# Nanobody variants against a methyltransferase DNA binding domain

The starting design is a 116-residue nanobody (VHH) that sits against a largely helical face of its target, a methylated-DNA-[protein]-cysteine S-methyltransferase DNA binding domain-containing protein from Alphaproteobacteria. All structures and binding outcomes here come from computational prediction, not from measurement.

Target sequence: MPAGSPFFARIKRDVLAIMASVPPGRLVTFRDIGAHLDVVPRHPAYILATLDPIEAGQVPWHRAVNEAGQLDRPKTDDTGASQRALLEAEGHLIAPDGRILDLAQRLVEVASLPHGIPVQRRPADAPKAPARKRKPAAR

Starting nanobody: EVQLVESGGGLVQPGRSLTLSCAASGFNFEDLGMGWYRQAPGKQRELVAAIVDEETLYADSVKGRFTISRDNAKNSIYLQMNSLRPEDTALYYCAAWAADSISIYWGQGTQVTVSS

Predicted complex (target, then binder):
Amino acid sequence: MPAGSPFFARIKRDVLAIMASVPPGRLVTFRDIGAHLDVVPRHPAYILATLDPIEAGQVPWHRAVNEAGQLDRPKTDDTGASQRALLEAEGHLIAPDGRILDLAQRLVEVASLPHGIPVQRRPADAPKAPARKRKPAAR
Amino acid sequence: EVQLVESGGGLVQPGRSLTLSCAASGFNFEDLGMGWYRQAPGKQRELVAAIVDEETLYADSVKGRFTISRDNAKNSIYLQMNSLRPEDTALYYCAAWAADSISIYWGQGTQVTVSS
Repeated sequence: MPAGSPFFARIKRDVLAIMASVPPGRLVTFRDIGAHLDVVPRHPAYILATLDPIEAGQVPWHRAVNEAGQLDRPKTDDTGASQRALLEAEGHLIAPDGRILDLAQRLVEVASLPHGIPVQRRPADAPKAPARKRKPAAR
Repeated sequence: EVQLVESGGGLVQPGRSLTLSCAASGFNFEDLGMGWYRQAPGKQRELVAAIVDEETLYADSVKGRFTISRDNAKNSIYLQMNSLRPEDTALYYCAAWAADSISIYWGQGTQVTVSS
């Protein structure tokens, strides 16, 4: 039985389209990508970490970062094109320990980018309608 | 800072089973996507199985025979390999992806040899 294949194929397409819309010098977070697609941030991170060399050459995978702006070890089997090196070439200021110093100025909201993918929202959640006794409400 | 230690490799006969284990240490194990890659002599390293949150993925060549699982209490993942074939012979690497990074962390590998 196929294990996760259609799910990841659909999400991968959308992640790549979002990344293609991120201009040089700007960044998006895995959390914001995930929130836009209604998936956990591990899914876009996994997709970008596992791109093959052809795919990696076609999208700016390096412009996705964590909430802290902390870069970890680069992809180790590429020929020297690390995420840090690519971001520095785009003018990002990165401390020796890999923290992006101007993160707040570089972030852009995924929803504001021209990828054409609508926010993936569920119908308004039943905010909990619990059947059991309710706690006293604050006013 | 993530460290991955594989175990469970060995020499087995075709048709037999083997379980690989990978213990992870580092920051938050529950934030990791994890998986197994393998590399046979003269071939490229290929993804075998991955578990990312609640989603699993398998290479077509192992579907139905291999099962990846995760035990957060032991900071470990496992690969149950059933119906082993000679073409499964490879060095098997544990791999991890932090939830907030595109970096892949690699273990040192454990050899699996399927031979009569």

Residues are numbered sequentially along each chain, without an antibody numbering scheme. In the binder's CDR2, A50, V52 and L57 gather around target Y46, while D53 forms a salt bridge with target R42. In CDR3, W97 lies across target Y46, A49 and T50, and I102 nestles among target F30, L48, A49, W61 and Q83. Binder D100 meets target N66, binder S101 and S103 meet target D72, and binder I104 rests on target A49.

All mutations are in the binder. Each variant is built on and compared with the baseline, the best design up to that point.

## CDR2 and CDR1 around target R42 and Y46

V52L+D53A alters a valine that touches target R42 and Y46, and the aspartate paired with that arginine. Predicted affinity is essentially unchanged, and the starting design remains the baseline. L52 contacts target F8 and Y46, while A53 only grazes target V40 and R42. The salt bridge may be dispensable, or the larger leucine may offset its loss.

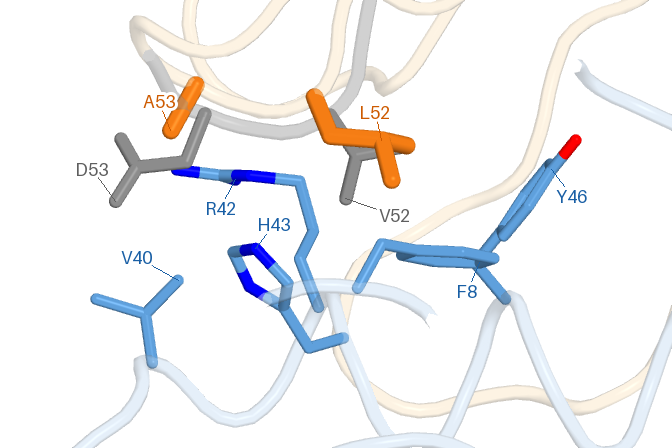
V52L+D53A near target F8, V40, R42, H43 and Y46, with old side chains in gray, new ones in orange and target residues in blue. These views use one predicted model apiece and draw its polar contacts as dashes; the text goes by what most predictions agree on, which may be fewer bonds.

L57D puts an acid in place of the leucine lying against target Y46. The mutation is predicted to improve binding greatly, and it enters the baseline. D57 hydrogen-bonds to target Y46 and packs against both that residue and target F8. A carboxylate can accept a hydrogen bond from a tyrosine hydroxyl, as leucine cannot, which probably supplies part of the gain.

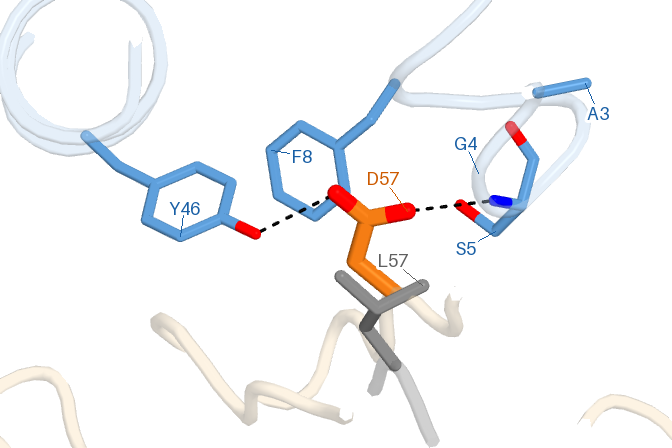
L57D with target A3, G4, S5, F8 and Y46.

G33S adds a small side chain to a CDR1 glycine that only skims target R42. The change is computed to be neutral and is not kept. S33 stays marginal to the arginine, which gains a contact with binder A99 but loses its bonds to binder D31 and D53. These shifts may roughly cancel.

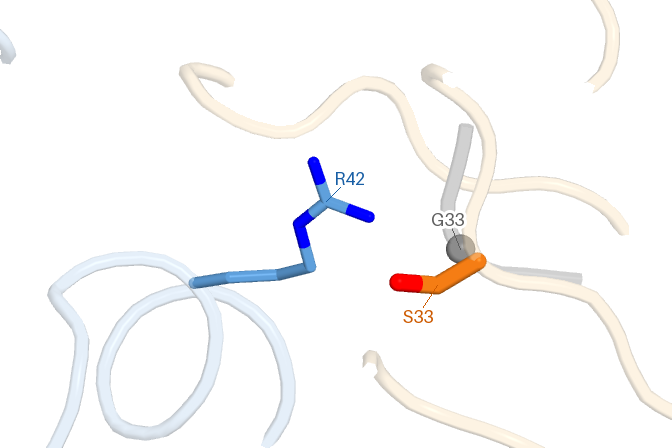
G33S beside target R42.

D57N+A99I changes the aspartate on target F8 and Y46, along with an alanine at the fringe of target R42. Predicted affinity decreases, so the baseline stands. N57 still hydrogen-bonds to target Y46 but trades target F8 for G4 and the S5 backbone. I99 makes little contact, and binder V52 loses a backbone hydrogen bond to target H43. Position 57 may need the charge or the packing as well as the tyrosine bond, although I99 could also be responsible.

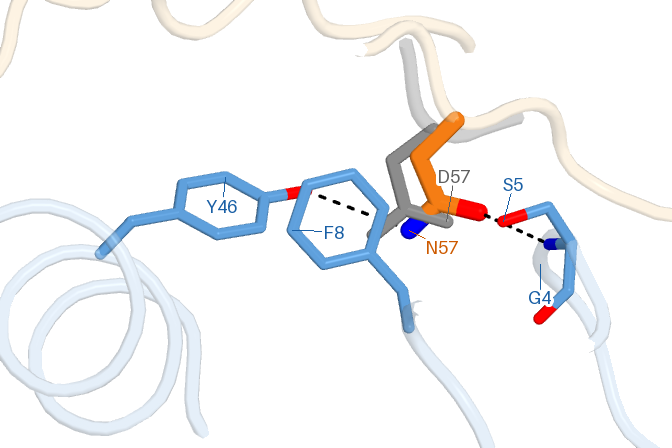
D57N with target G4, S5, F8 and Y46.

## CDR3 and the CDR1 edge

I102M+I104F replaces the isoleucine set among target F30, L48, A49, W61, T79 and Q83, and the one resting on target A49. Together the mutations are expected to reduce affinity, and neither is retained. M102 keeps the hydrophobic partners but loses target T79 and Q83, and F104 stays on target A49. Binder S103 picks up target R73, while binder V52 loses its bond to target H43. Branched isoleucine may fit the cluster better than flexible methionine, but the two mutations cannot be separated.

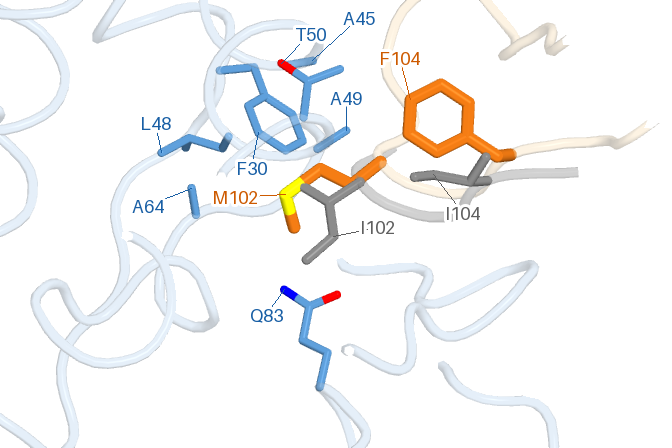
I102M+I104F with target F30, A45, L48, A49, T50, A64 and Q83.

D31Q removes the charge from a CDR1 residue whose backbone hydrogen-bonds to target R42. No appreciable effect on binding is predicted, and D31 stays. Q31 merely brushes the arginine, suggesting that this bond contributes little.

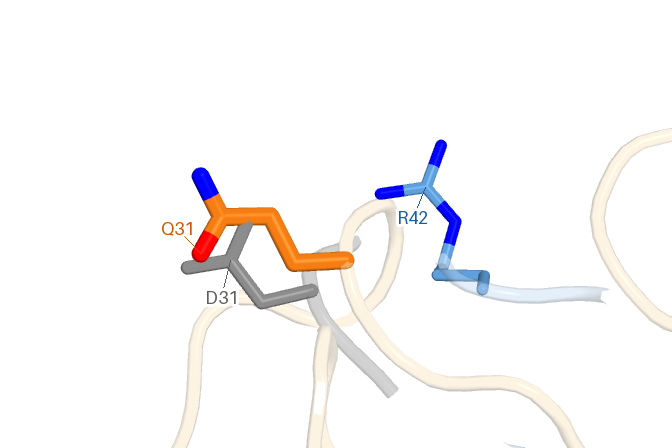
D31Q beside target R42.

S103I enlarges a serine that now lies just within reach of target D72 and G80. Predicted affinity holds level, leaving the baseline as it is. I103 packs against target D72, P74, D77 and T79. The added contact may bring no benefit because a hydrocarbon side chain is covering a mostly polar, acidic surface.

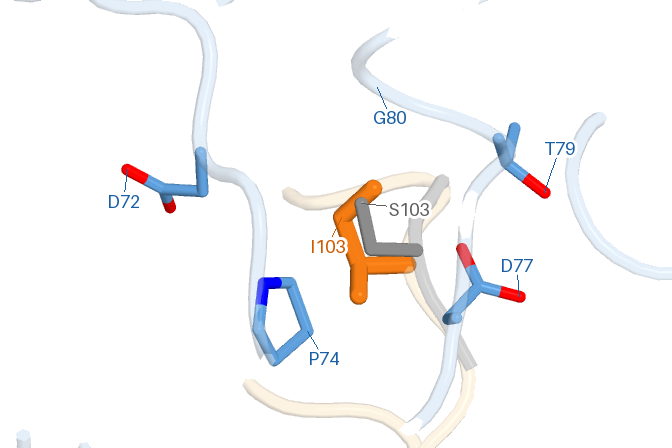
S103I with target D72, P74, D77, T79 and G80.

D31A trims the aspartate that bonds to target R42 through its backbone. This is expected neither to help nor to hurt, and it is not adopted. A31 preserves that bond, though binder V52 loses its own to target H43. As with glutamine, the result suggests that the acid at position 31 is unnecessary.

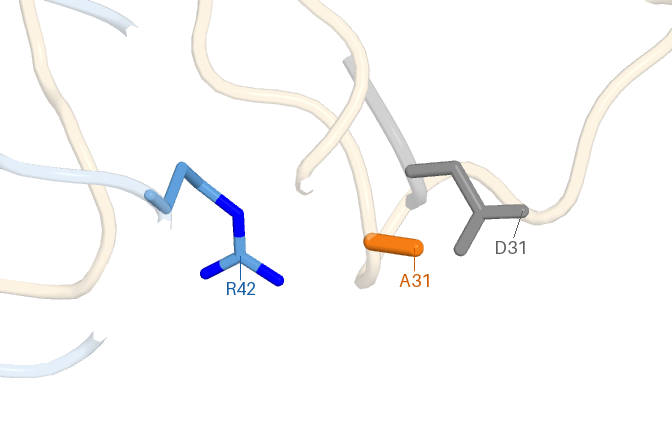
D31A beside target R42.

A98R+I104T mutates an alanine with no consistent target contact and the isoleucine on target A49. The pair is computed to be favorable and joins L57D in the baseline. R98 forms a salt bridge with target D72, which also gains a hydrogen bond from binder Y105. T104 only grazes target A49 and P74, and binder V52 loses its contacts with target H43. Charge pairing is a plausible source of the gain, but neither mutation is tested alone.

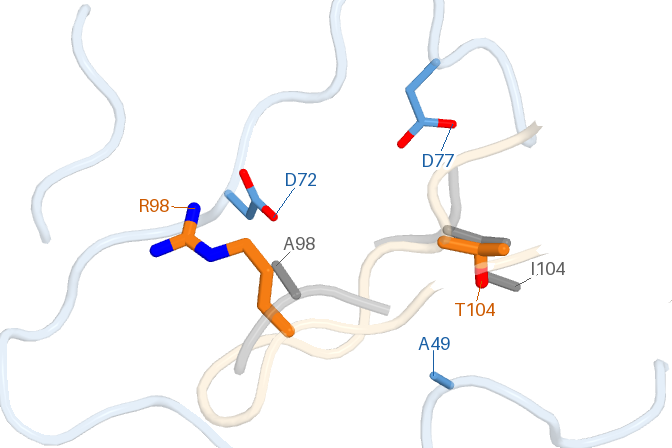
A98R+I104T with target A49, D72 and D77.

## The rim around target R42

D53E lengthens the acid that pairs with target R42 and, in this baseline, hydrogen-bonds to target H43. Predicted binding is much the same, so D53 remains. E53 keeps the salt bridge and packs against both residues, while the backbone of binder W97 gains a bond to target R42. The flexible arginine can probably accommodate either length of acid.

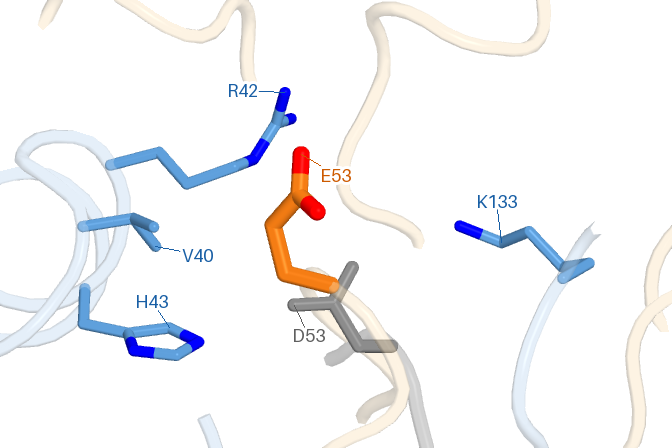
D53E with target V40, R42, H43 and K133.

G33R installs a long, positive side chain at the glycine bordering target R42. Predicted affinity decreases sharply, and the mutation is discarded. The nanobody can no longer be placed reliably on the target, so no new contacts can be assigned. Since serine is tolerated here, crowding and repulsion between the two arginines are likelier causes than a strict need for glycine.

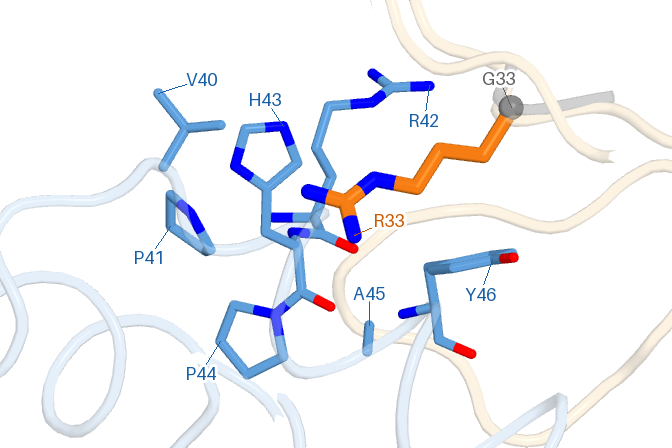
G33R laid onto the earlier design's pose, with target V40, P41, R42, H43, P44, A45 and Y46.

E30K reverses the charge of a CDR1 residue in glancing contact with target R42. The computed effect is negligible, and the baseline is unchanged. K30 finds no lasting partner, so this position probably faces solvent enough to accept either charge.

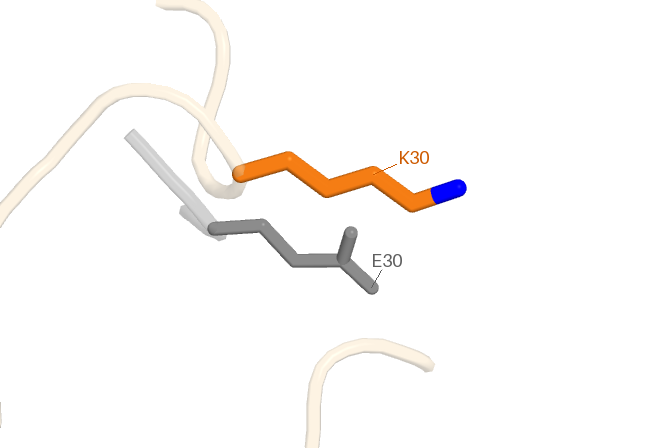
E30K, with no target residue close enough to be drawn.

## CDR3 at target D72

R98K exchanges the arginine paired with target D72 for lysine. It is expected to enhance affinity and is carried forward. K98 retains the salt bridge while the surrounding contacts shift. Binder E1 and S103 gain hydrogen bonds to the backbones of target K75 and D72, respectively, and binder W106 meets target T76. Binder S101 gives up its bond to target D72. The slimmer lysine may let the nanobody settle more closely against this loop.

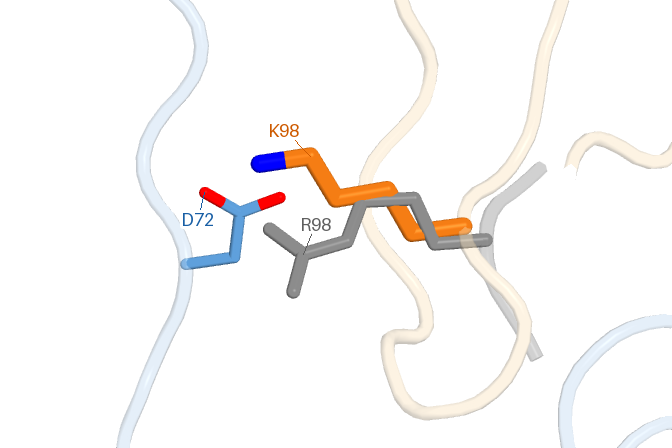
R98K beside target D72.

Y105L removes a tyrosine that hydrogen-bonds to target D72 and lies against both it and target P74. The mutation is predicted to impair binding, so Y105 stays. L105 makes no stable contact, and several other interactions disappear, including the binder's K98 salt bridge and its E1 bond to target K75. New bonds from binder S101 and S103 to target D72 apparently do not compensate. The tyrosine likely helps organize this whole patch.

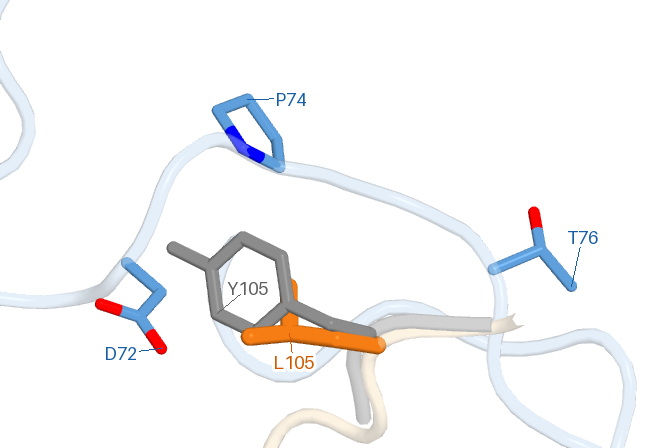
Y105L with target D72, P74 and T76.

## CDR2 at the target's N-terminus

T56Q lengthens a polar residue loosely adjoining target A3, G4, S5 and F8. Predicted affinity scarcely moves, and T56 is retained. Q56 only brushes target S5, so neither side chain appears to contribute much.

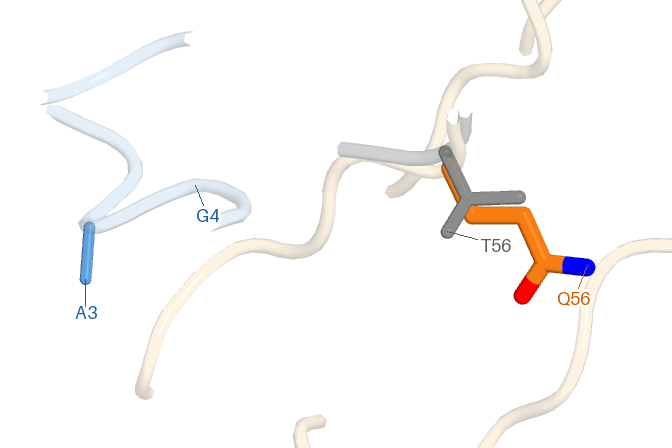
T56Q with target A3 and G4.

D57E adds a methylene to the acid that contacts target F8 and hydrogen-bonds to target Y46. The variant is computed to bind about as well as the baseline and does not replace it. E57 reproduces these contacts, which suggests that the carboxylate matters more than the exact length of the side chain.

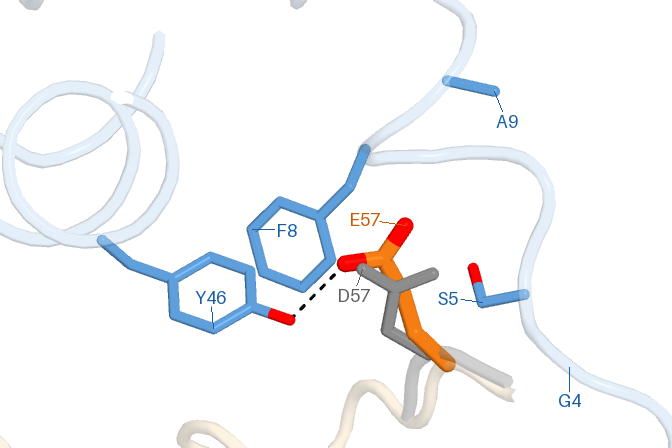
D57E with target G4, S5, F8, A9 and Y46.

Y58E substitutes an acid for a tyrosine in faint contact with target S5. The change is expected to hurt and is dropped. E58 makes a backbone-to-backbone hydrogen bond with target G4. Across the interface, binder E1 loses its bond to target K75, and binder S103 loses its bond to target D72 and its contact with target P74, while binder S101 regains a bond to target D72. Local contacts do not explain the outcome, which may be indirect.

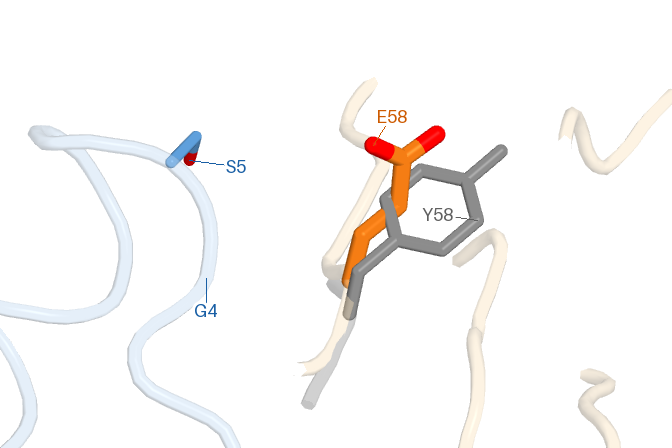
Y58E with target G4 and S5.

T56I+Y105V changes both the threonine near the target's N-terminus and the tyrosine on target D72 and P74. The combination is computed to be unfavorable, and the baseline holds. I56 packs against target G4 and forms a backbone bond with target S5, and binder V52 regains target H43. However, V105 has no steady partner, the binder's K98 salt bridge and E1 hydrogen bond vanish, and binder W97 leaves target A49. The resemblance to Y105L points to the missing tyrosine, though T56I is not tested alone.

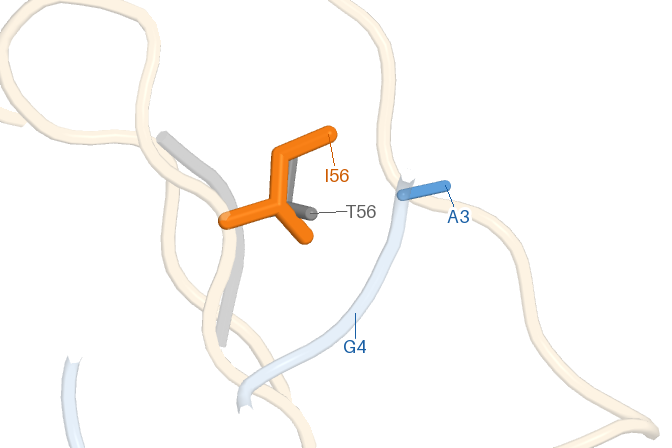
T56I with target A3 and G4.

## The whole interface

The best design carries L57D+A98K+I104T relative to the start. Its predicted affinity is far higher than that of the starting design, and its interface is modelled with confidence.

Final nanobody: EVQLVESGGGLVQPGRSLTLSCAASGFNFEDLGMGWYRQAPGKQRELVAAIVDEETDYADSVKGRFTISRDNAKNSIYLQMNSLRPEDTALYYCAAWKADSISTYWGQGTQVTVSS

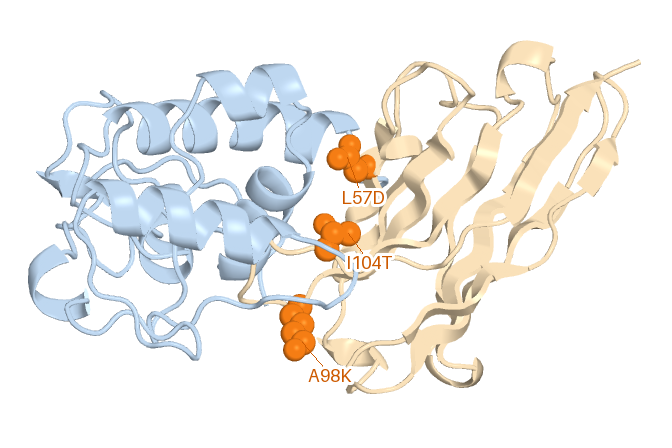
The final complex, with the target in pale blue, the binder in pale orange and the side chains that differ from the start as orange spheres.

The predictions favor a binder that combines hydrophobic packing on the target's helices with well-placed polar partners. The clearest preference is for an acid, aspartate or glutamate, at binder position 57, where it bonds to target Y46 and touches target F8. At target D72, they favor a positive side chain at binder position 98, lysine over arginine, supported by tyrosine at 105. Binder W97, which is never varied, and I102 supply the central packing. Threonine at binder position 104 fits this arrangement, its backbone bonding to target D77, although its own contribution is unresolved.

Binder positions 30, 31, 53, 56 and 103 tolerate the single mutations tried, and extra hydrophobic contact at 103 brings no predicted gain. The predictions argue most strongly against a bulky, positive residue at binder position 33. They also disfavor an aliphatic residue at 105, glutamate at 58, and the pairs D57N+A99I and I102M+I104F.